The target was a DUF523 domain-containing protein from Loigolactobacillus, possibly just one domain of it.

Target sequence: MCGRSIAVVSHCVLNQNVVVHGLERAVGAFPFVKDIPGKIGLVQLPCPEFLLLGPDRPSMTYKDYLEINNYQQKCTQLLAPTILELKGYQKAGVRIIGLIGIAQSPNCGITGQRGVFMTEFLQLCQENNIRMPYIEVPIDYPDDRQFGKKVSLFLKGDH

The binder was a 90-residue minibinder, and this was the starting design: SAELLAAVAKALRQIDGYLANIEAWMAAGGDDDEVDLTYAFNQSMKDLFERALGDDDEIALSQLLRRYRARRKRIRRVFARVGIPDDDPD

This is the structural model for those sequences.
Amino acid sequence: MCGRSIAVVSHCVLNQNVVVHGLERAVGAFPFVKDIPGKIGLVQLPCPEFLLLGPDRPSMTYKDYLEINNYQQKCTQLLAPTILELKGYQKAGVRIIGLIGIAQSPNCGITGQRGVFMTEFLQLCQENNIRMPYIEVPIDYPDDRQFGKKVSLFLKGDH
Amino acid sequence: SAELLAAVAKALRQIDGYLANIEAWMAAGGDDDEVDLTYAFNQSMKDLFERALGDDDEIALSQLLRRYRARRKRIRRVFARVGIPDDDPD
Repeated sequence: MCGRSIAVVSHCVLNQNVVVHGLERAVGAFPFVKDIPGKIGLVQLPCPEFLLLGPDRPSMTYKDYLEINNYQQKCTQLLAPTILELKGYQKAGVRIIGLIGIAQSPNCGITGQRGVFMTEFLQLCQENNIRMPYIEVPIDYPDDRQFGKKVSLFLKGDH
Repeated sequence: SAELLAAVAKALRQIDGYLANIEAWMAAGGDDDEVDLTYAFNQSMKDLFERALGDDDEIALSQLLRRYRARRKRIRRVFARVGIPDDDPD
């Protein structure tokens, strides 16, 4: 019997309503969510854009976010409950098996120019001895018809 | 690079054309949820392109161009469905 496990996901993976209107790529959750095995708990990261700037915020670039007063500090504060939760899973022997980010997102991108929010999250994880492999929703999703399969294999596979 | 800025300029002209054609269609009584979303997308992309141009941020411009091009086929399909002109600017 497989042990207990969770994966961490950027907020918009499960709820596209947090993005700037017009930039949604799906109604509700991303369609690939249904390809995630149901035995894996999903830990949804807070959306810093929505929580700190609201639904009517303008579209912004990475540089724009870095220029917001105390933005990185506010991101760290938003992440405190999540880090506490992840530490609890480790203590209980629940495996943290992956992170799903958003390719080239100014907040939630992981490779290349790492997003501002994701930089804070992964730094807090490192400080707390939390490590996980990652995958990113590609920039052309949902036109990338293979991503659902890639996510499923990523969450089942050897890393 | 000059090629990137030329491609961005072309994308911005397309965006302006799409916004104008949608506005004319709505003024004529058009109403459609996919058109509303398409309008909002083009407004957001215009804002992002203009911000990235103002910052001379070629990484952001390249990423935005890829994102715009990925969505453009869907935009044209929506326009064809409801009869909005899809005139390609020069």

Everything I'll say about shape or binding was computed: the complexes were modelled and their interfaces scored, and nothing was measured at the bench.

## Mutant 1: F41→S

The starting design was our first working design. F41 sat in the binder's second helix, with its aromatic ring against G22 and L23 in a target loop. The mutation swapped that ring for a small, polar serine.

Against the working design, F41→S came out as much worse in predicted binding. The working design stayed as it was.

The model could not settle on a trustworthy placement for S41, so there were no new contacts to read. The likely reason was lost bulk and greasy surface: serine has little to offer a leucine.

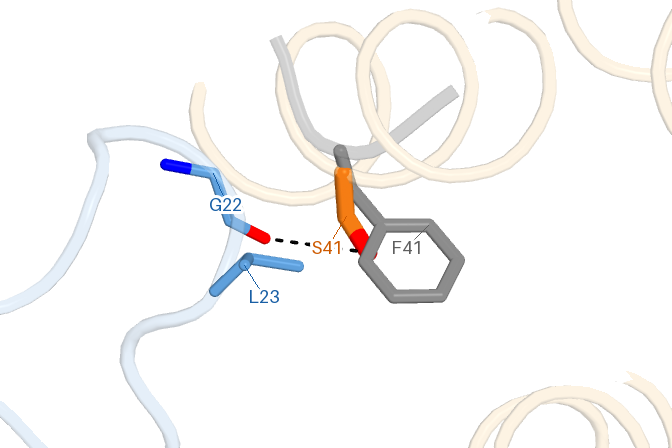
F41→S in close-up, with the old side chain in gray, the new one in orange and the target's G22 and L23 in blue. Each close-up shows one of several predicted models, with close polar atoms joined by dashes; some don't hold up in repeat predictions, and the text doesn't count them.

## Mutant 2: A52→N

Further along the same helix, A52 came only just within reach of the target's T61. The mutation put a larger, polar asparagine in place of that small alanine.

With A52→N, this binder was predicted to grip the target much worse, and the mutation was dropped.

Again, the modelled complex was too uncertain to give contacts for N52. Alanine had made little contact to lose, so the added size or polarity was probably the trouble.

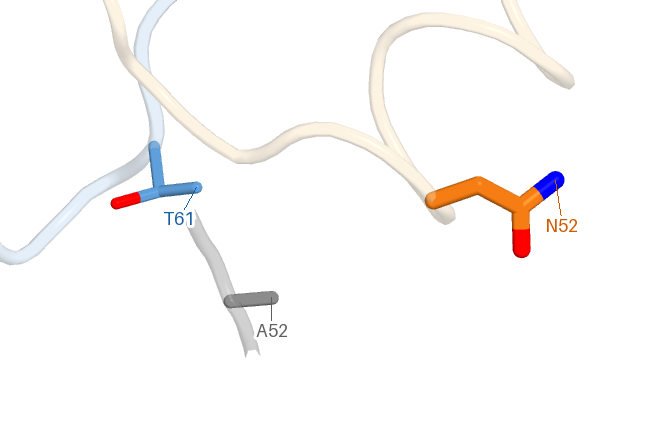
A52→N in close-up, laid onto the earlier design's pose, with the target's T61.

## Mutant 3: A70→R

A70 was in the binder's third helix, resting against D140 in another target loop. The mutation brought in a long, positively charged arginine, right beside a negatively charged target residue.

The computed verdict on the binder was that A70→R made it bind the target much worse. The alanine stayed.

No reliable contacts could be read for R70. Opposite charges attract, so on charge alone this might have looked promising. The likelier problem was size, in a spot that had held only a small side chain.

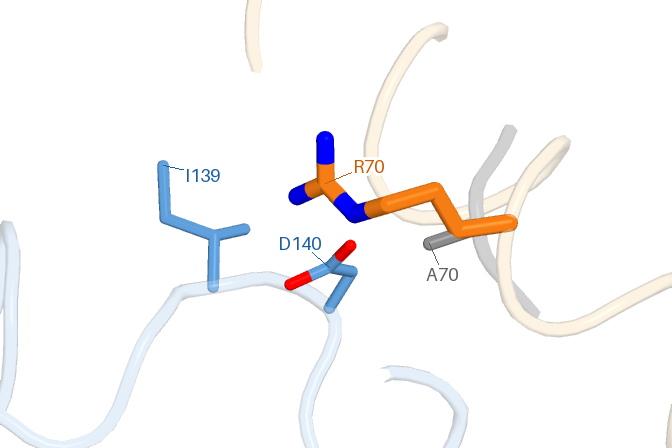
A70→R in close-up, with the target's I139 and D140.

## Mutant 4: S44→D

Back on helix 2, S44 lay against L23 and hydrogen-bonded to the target's S59. Aspartate can hydrogen-bond too, but it is larger and carries a negative charge.

S44→D against the working design: much worse, by prediction. S44 was kept.

The model gave no dependable interface around D44. My inference is that a charge was unwelcome beside the greasy L23, though this mutant alone couldn't separate charge from size.

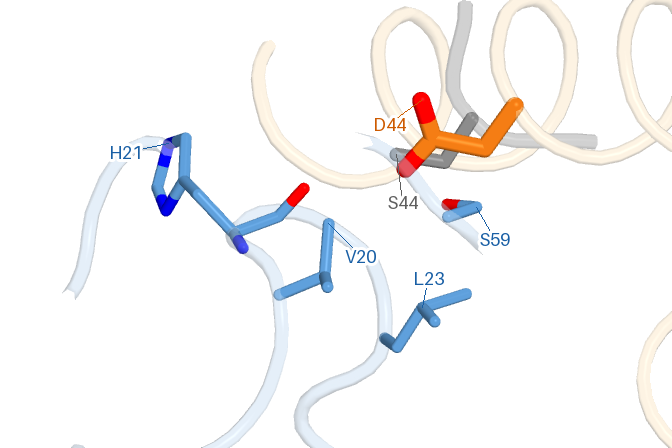
S44→D in close-up, with the target's V20, H21, L23 and S59.

## Mutant 5: R51→K and R67→D

Two mutations arrived together. R51, on helix 2, formed a salt bridge with the target's D64, and lysine would keep the positive charge. R67, on helix 3, lay against L23 and I139, and aspartate would reverse its charge.

With R51→K and R67→D, this binder was expected to hold the target much more weakly. Neither mutation was carried forward.

Neither new residue had a confidently modelled position. The charge reversal at 67 was the more drastic change, but the pair can't tell us which mutation did the damage.

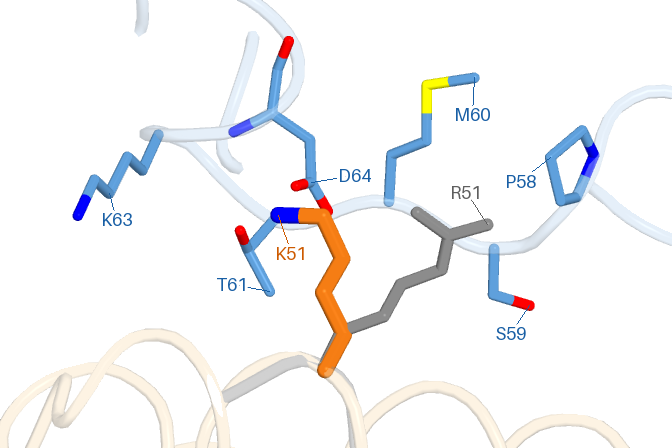
R51→K in close-up, laid onto the earlier design's pose, with the target's P58, S59, M60, T61, K63 and D64.

## Mutant 6: L37→E and R67→H

L37 sat near the start of helix 2, against the target's G22. Here it became a negatively charged glutamate. At the same time R67, still touching L23 and I139, became histidine.

In the computed ranking, L37→E with R67→H made the binder worse at binding the target. The working design was unchanged.

This time the contacts could be read. E37 only grazed G22, while H67 kept I139 but lost L23. Less contact at both positions fits the result, without showing which one mattered more.

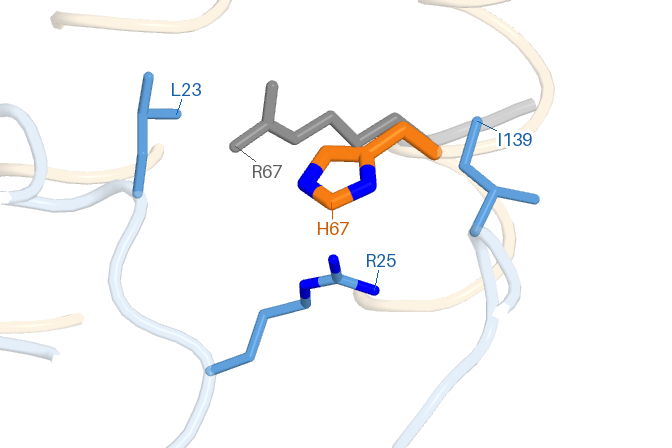
R67→H in close-up, with the target's L23, R25 and I139.

## Mutant 7: F41→I and A70→E

F41 came up again, with its ring on G22 and L23. Isoleucine would stay greasy but lose the aromatic ring. Alongside it, A70, next to D140, became glutamate.

Against the working design, F41→I plus A70→E was predicted to be much worse. Both original residues stayed.

There was no trustworthy pose for either replacement. Glutamate put a negative charge near the negative D140, a plausible source of repulsion, but the ring was lost in the same mutant, so the blame can't be assigned.

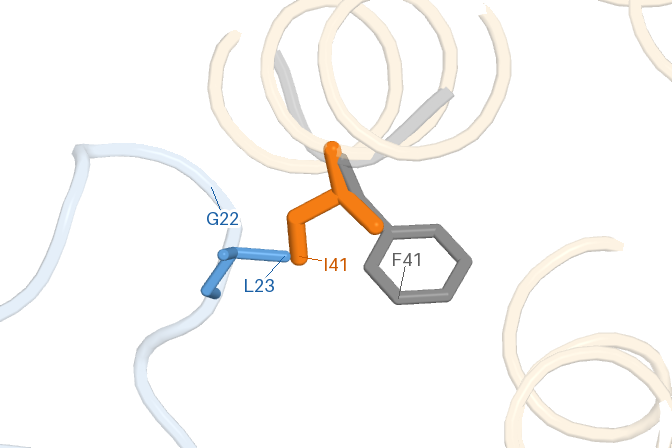
F41→I in close-up, laid onto the earlier design's pose, with the target's G22 and L23.

## Mutant 8: F41→Y and R74→T

Tyrosine would keep the aromatic ring at 41 and add a hydroxyl. The second mutation was on helix 3, where R74 made a salt bridge with the target's D143. Threonine is shorter and uncharged.

With F41→Y and R74→T, this binder was predicted to grip the target worse. The working design held its place.

Y41 still covered both G22 and L23, whereas T74 hardly reached D143. The lost salt bridge is a reasonable suspect, but the added hydroxyl can't be ruled out.

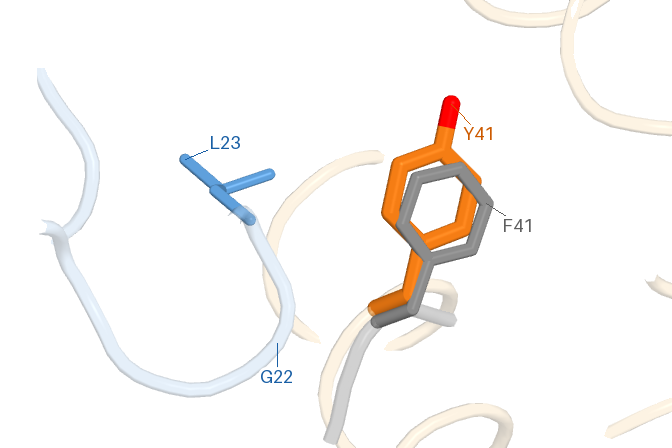
F41→Y in close-up, with the target's G22 and L23.

## Mutant 9: F41→A

This was position 41 on its own once more, with the same ring on the same two residues, G22 and L23. Alanine is nonpolar, like phenylalanine, but far smaller.

The modelled outcome for the binder was that F41→A made it bind the target much worse. F41 stayed.

The model offered no confident contacts for A41. Because alanine isn't polar, lost bulk looks like the simplest explanation here.

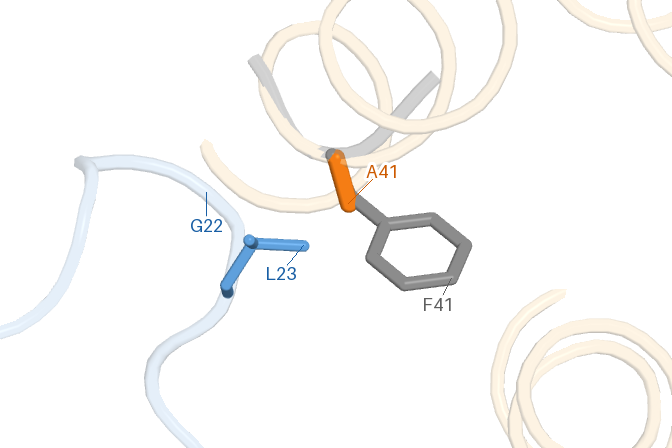
F41→A in close-up, with the target's G22 and L23.

## Mutant 10: L37→R

Position 37 returned, now by itself. L37 still rested on G22, and the mutation replaced it with a long, positively charged arginine.

L37→R against the working design: better, by prediction. It was carried forward, so the working design now had R37.

Oddly, R37 made only slight contact with G22, less than the leucine had. The listed contacts don't explain the gain.

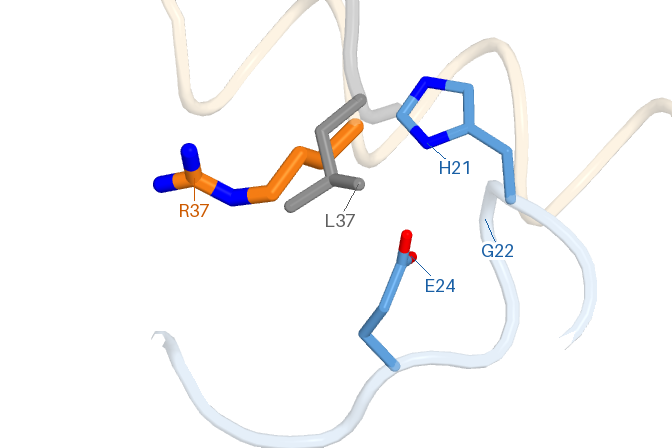
L37→R in close-up, with the target's H21, G22 and E24.

## Mutant 11: D55→Q and Q63→R

D55, near the end of helix 2, sat close to the target's D64, negative beside negative. Glutamine would remove that charge. Q63, early in helix 3, lay against Q104 and became a longer, positively charged arginine.

With D55→Q and Q63→R, this binder was predicted to hold the target better. Both mutations joined R37 in the working design.

Q55 now hydrogen-bonded to T61 and D64. R63 kept its contact with Q104 and hydrogen-bonded to the backbone of Q113. The binder's D57 also gained a contact with K63. Relief of the charge clash probably helped, but the two mutations were never separated.

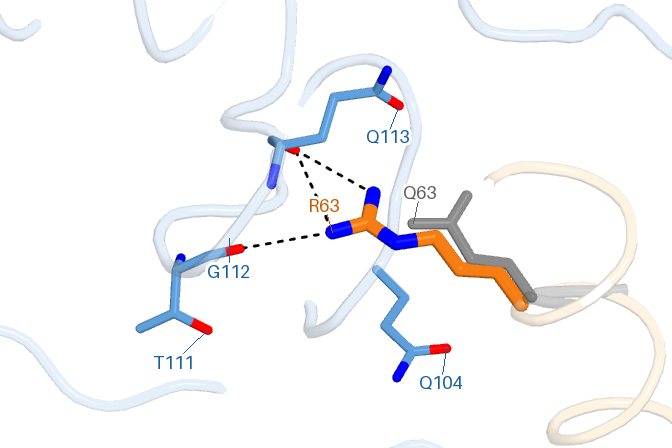
Q63→R in close-up, with the target's Q104, T111, G112 and Q113.

## Mutant 12: F41→Q and M45→Y

F41 still covered G22 and L23, and glutamine would make that position polar. One helical turn along, M45 only brushed L23, and it became a large, aromatic tyrosine.

The prediction for the binder was that F41→Q with M45→Y made it bind the target worse. Neither mutation was kept.

Q41 held on to G22 but lost L23, while Y45 now covered L23. The binder's L48 also reached L23, R51 hydrogen-bonded to the backbone of S59, and R66 touched I139. Those gains evidently didn't make up for the change, perhaps because a polar side chain had replaced the ring.

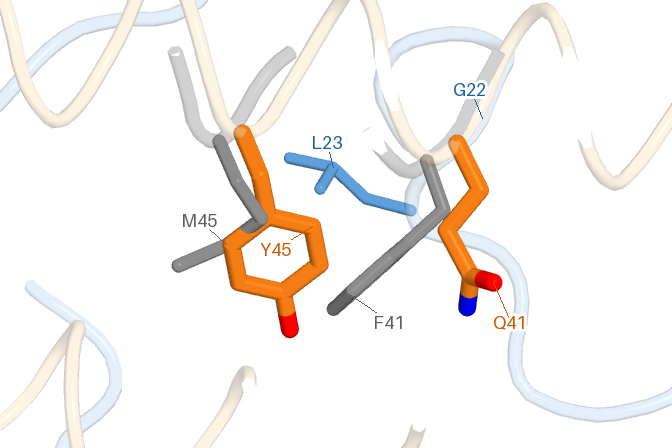
F41→Q and M45→Y in close-up, with the target's G22 and L23.

## Mutant 13: A52→T and R74→I

A52 still made only marginal contact with T61, and threonine is somewhat larger. R74 now lay against the target's P142, and isoleucine would remove its charge.

Against the working design, A52→T plus R74→I was predicted to be much worse. Both mutations were dropped.

T52 touched T61 as faintly as before, and I74 still covered P142. R51 and R71 gained hydrogen bonds to the backbones of S59 and E24, but D57 lost K63 and R63 lost the backbone of Q113. Those losses point the right way, yet the contacts don't really explain so large a drop.

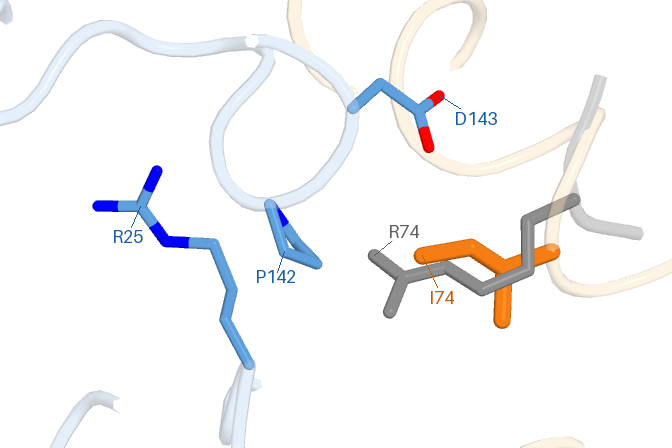
R74→I in close-up, with the target's R25, P142 and D143.

## Mutant 14: R67→T

R67 was now tested alone. In the working design it lay against L23. Threonine is shorter and has no charge.

With R67→T, this binder was predicted to grip the target about the same. The working design kept R67.

T67 lost L23 and only skimmed I139, while R51 gained a hydrogen bond to the backbone of S59. That gain may have offset the loss.

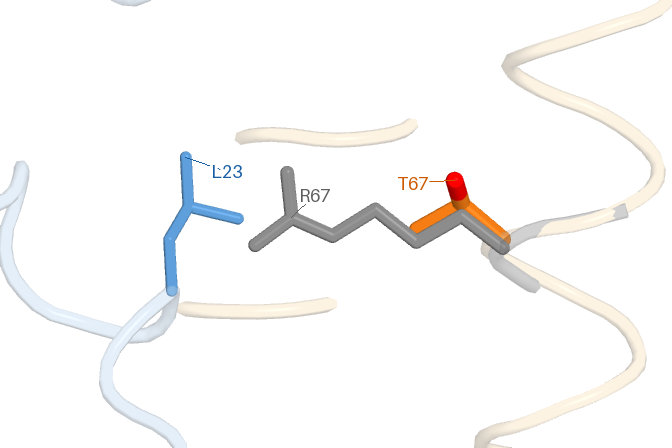
R67→T in close-up, with the target's L23.

## Mutant 15: S44→N

Position 44 came back too. In the working design, S44 hydrogen-bonded to the backbone of H21 and lay against L23. Asparagine is close to aspartate in size, but neutral.

The computed verdict on the binder was that S44→N made it bind the target better. N44 was carried forward.

N44 kept both of the serine's contacts, then added packing and a hydrogen bond to S59. The binder's D36 also hydrogen-bonded to H21. A larger side chain that stayed neutral probably suited this spot.

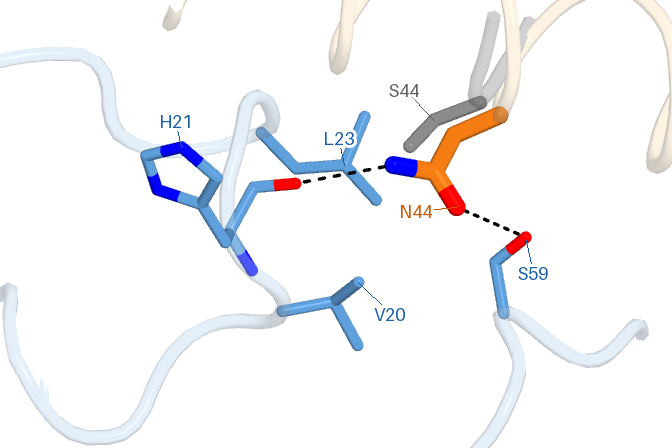
S44→N in close-up, with the target's V20, H21, L23 and S59.

## What this target wants from a binder

That last mutant was the best design overall, predicted to bind far better than the start. It carried L37→R, S44→N, D55→Q and Q63→R.

Final sequence: SAELLAAVAKALRQIDGYLANIEAWMAAGGDDDEVDRTYAFNQNMKDLFERALGQDDEIALSRLLRRYRARRKRIRRVFARVGIPDDDPD

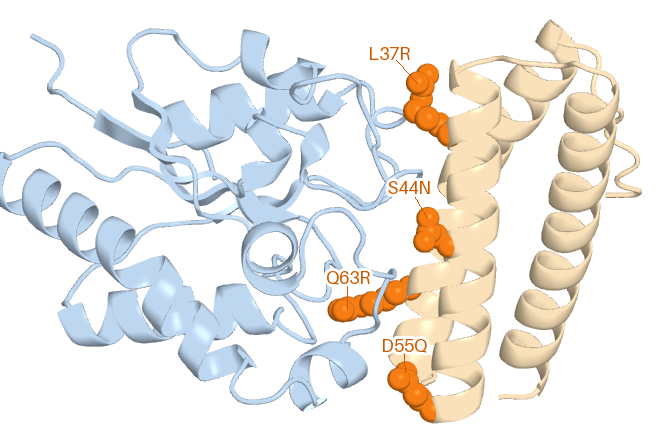
The whole final complex, with the target in pale blue, the binder in pale orange and the side chains that differ from the start as orange spheres.

The predictions favor a large aromatic at 41, over G22 and L23. Serine and alanine each failed alone; isoleucine, tyrosine and glutamine also lost, but always with a partner mutation. Phenylalanine is the safest choice.

At 44, they favor a neutral, polar side chain that can reach H21, L23 and S59. Asparagine beat serine, while aspartate did badly, so avoid a negative charge there.

Keep 52 and 70 small. Asparagine at 52 and arginine at 70 each failed alone, and the paired threonine and glutamate gave no reason to relax that.

Near D64, favor R51's positive charge and a neutral Q55, though neither was tested alone. R63, facing Q104 and Q113, shares its credit with Q55. R74, near P142 and D143, also looks worth keeping, though both of its replacements came in pairs.

Arginine is favored at 37, for reasons the contacts don't show. Position 67 is more forgiving: threonine did about as well as arginine there, while aspartate and histidine appeared only in losing pairs.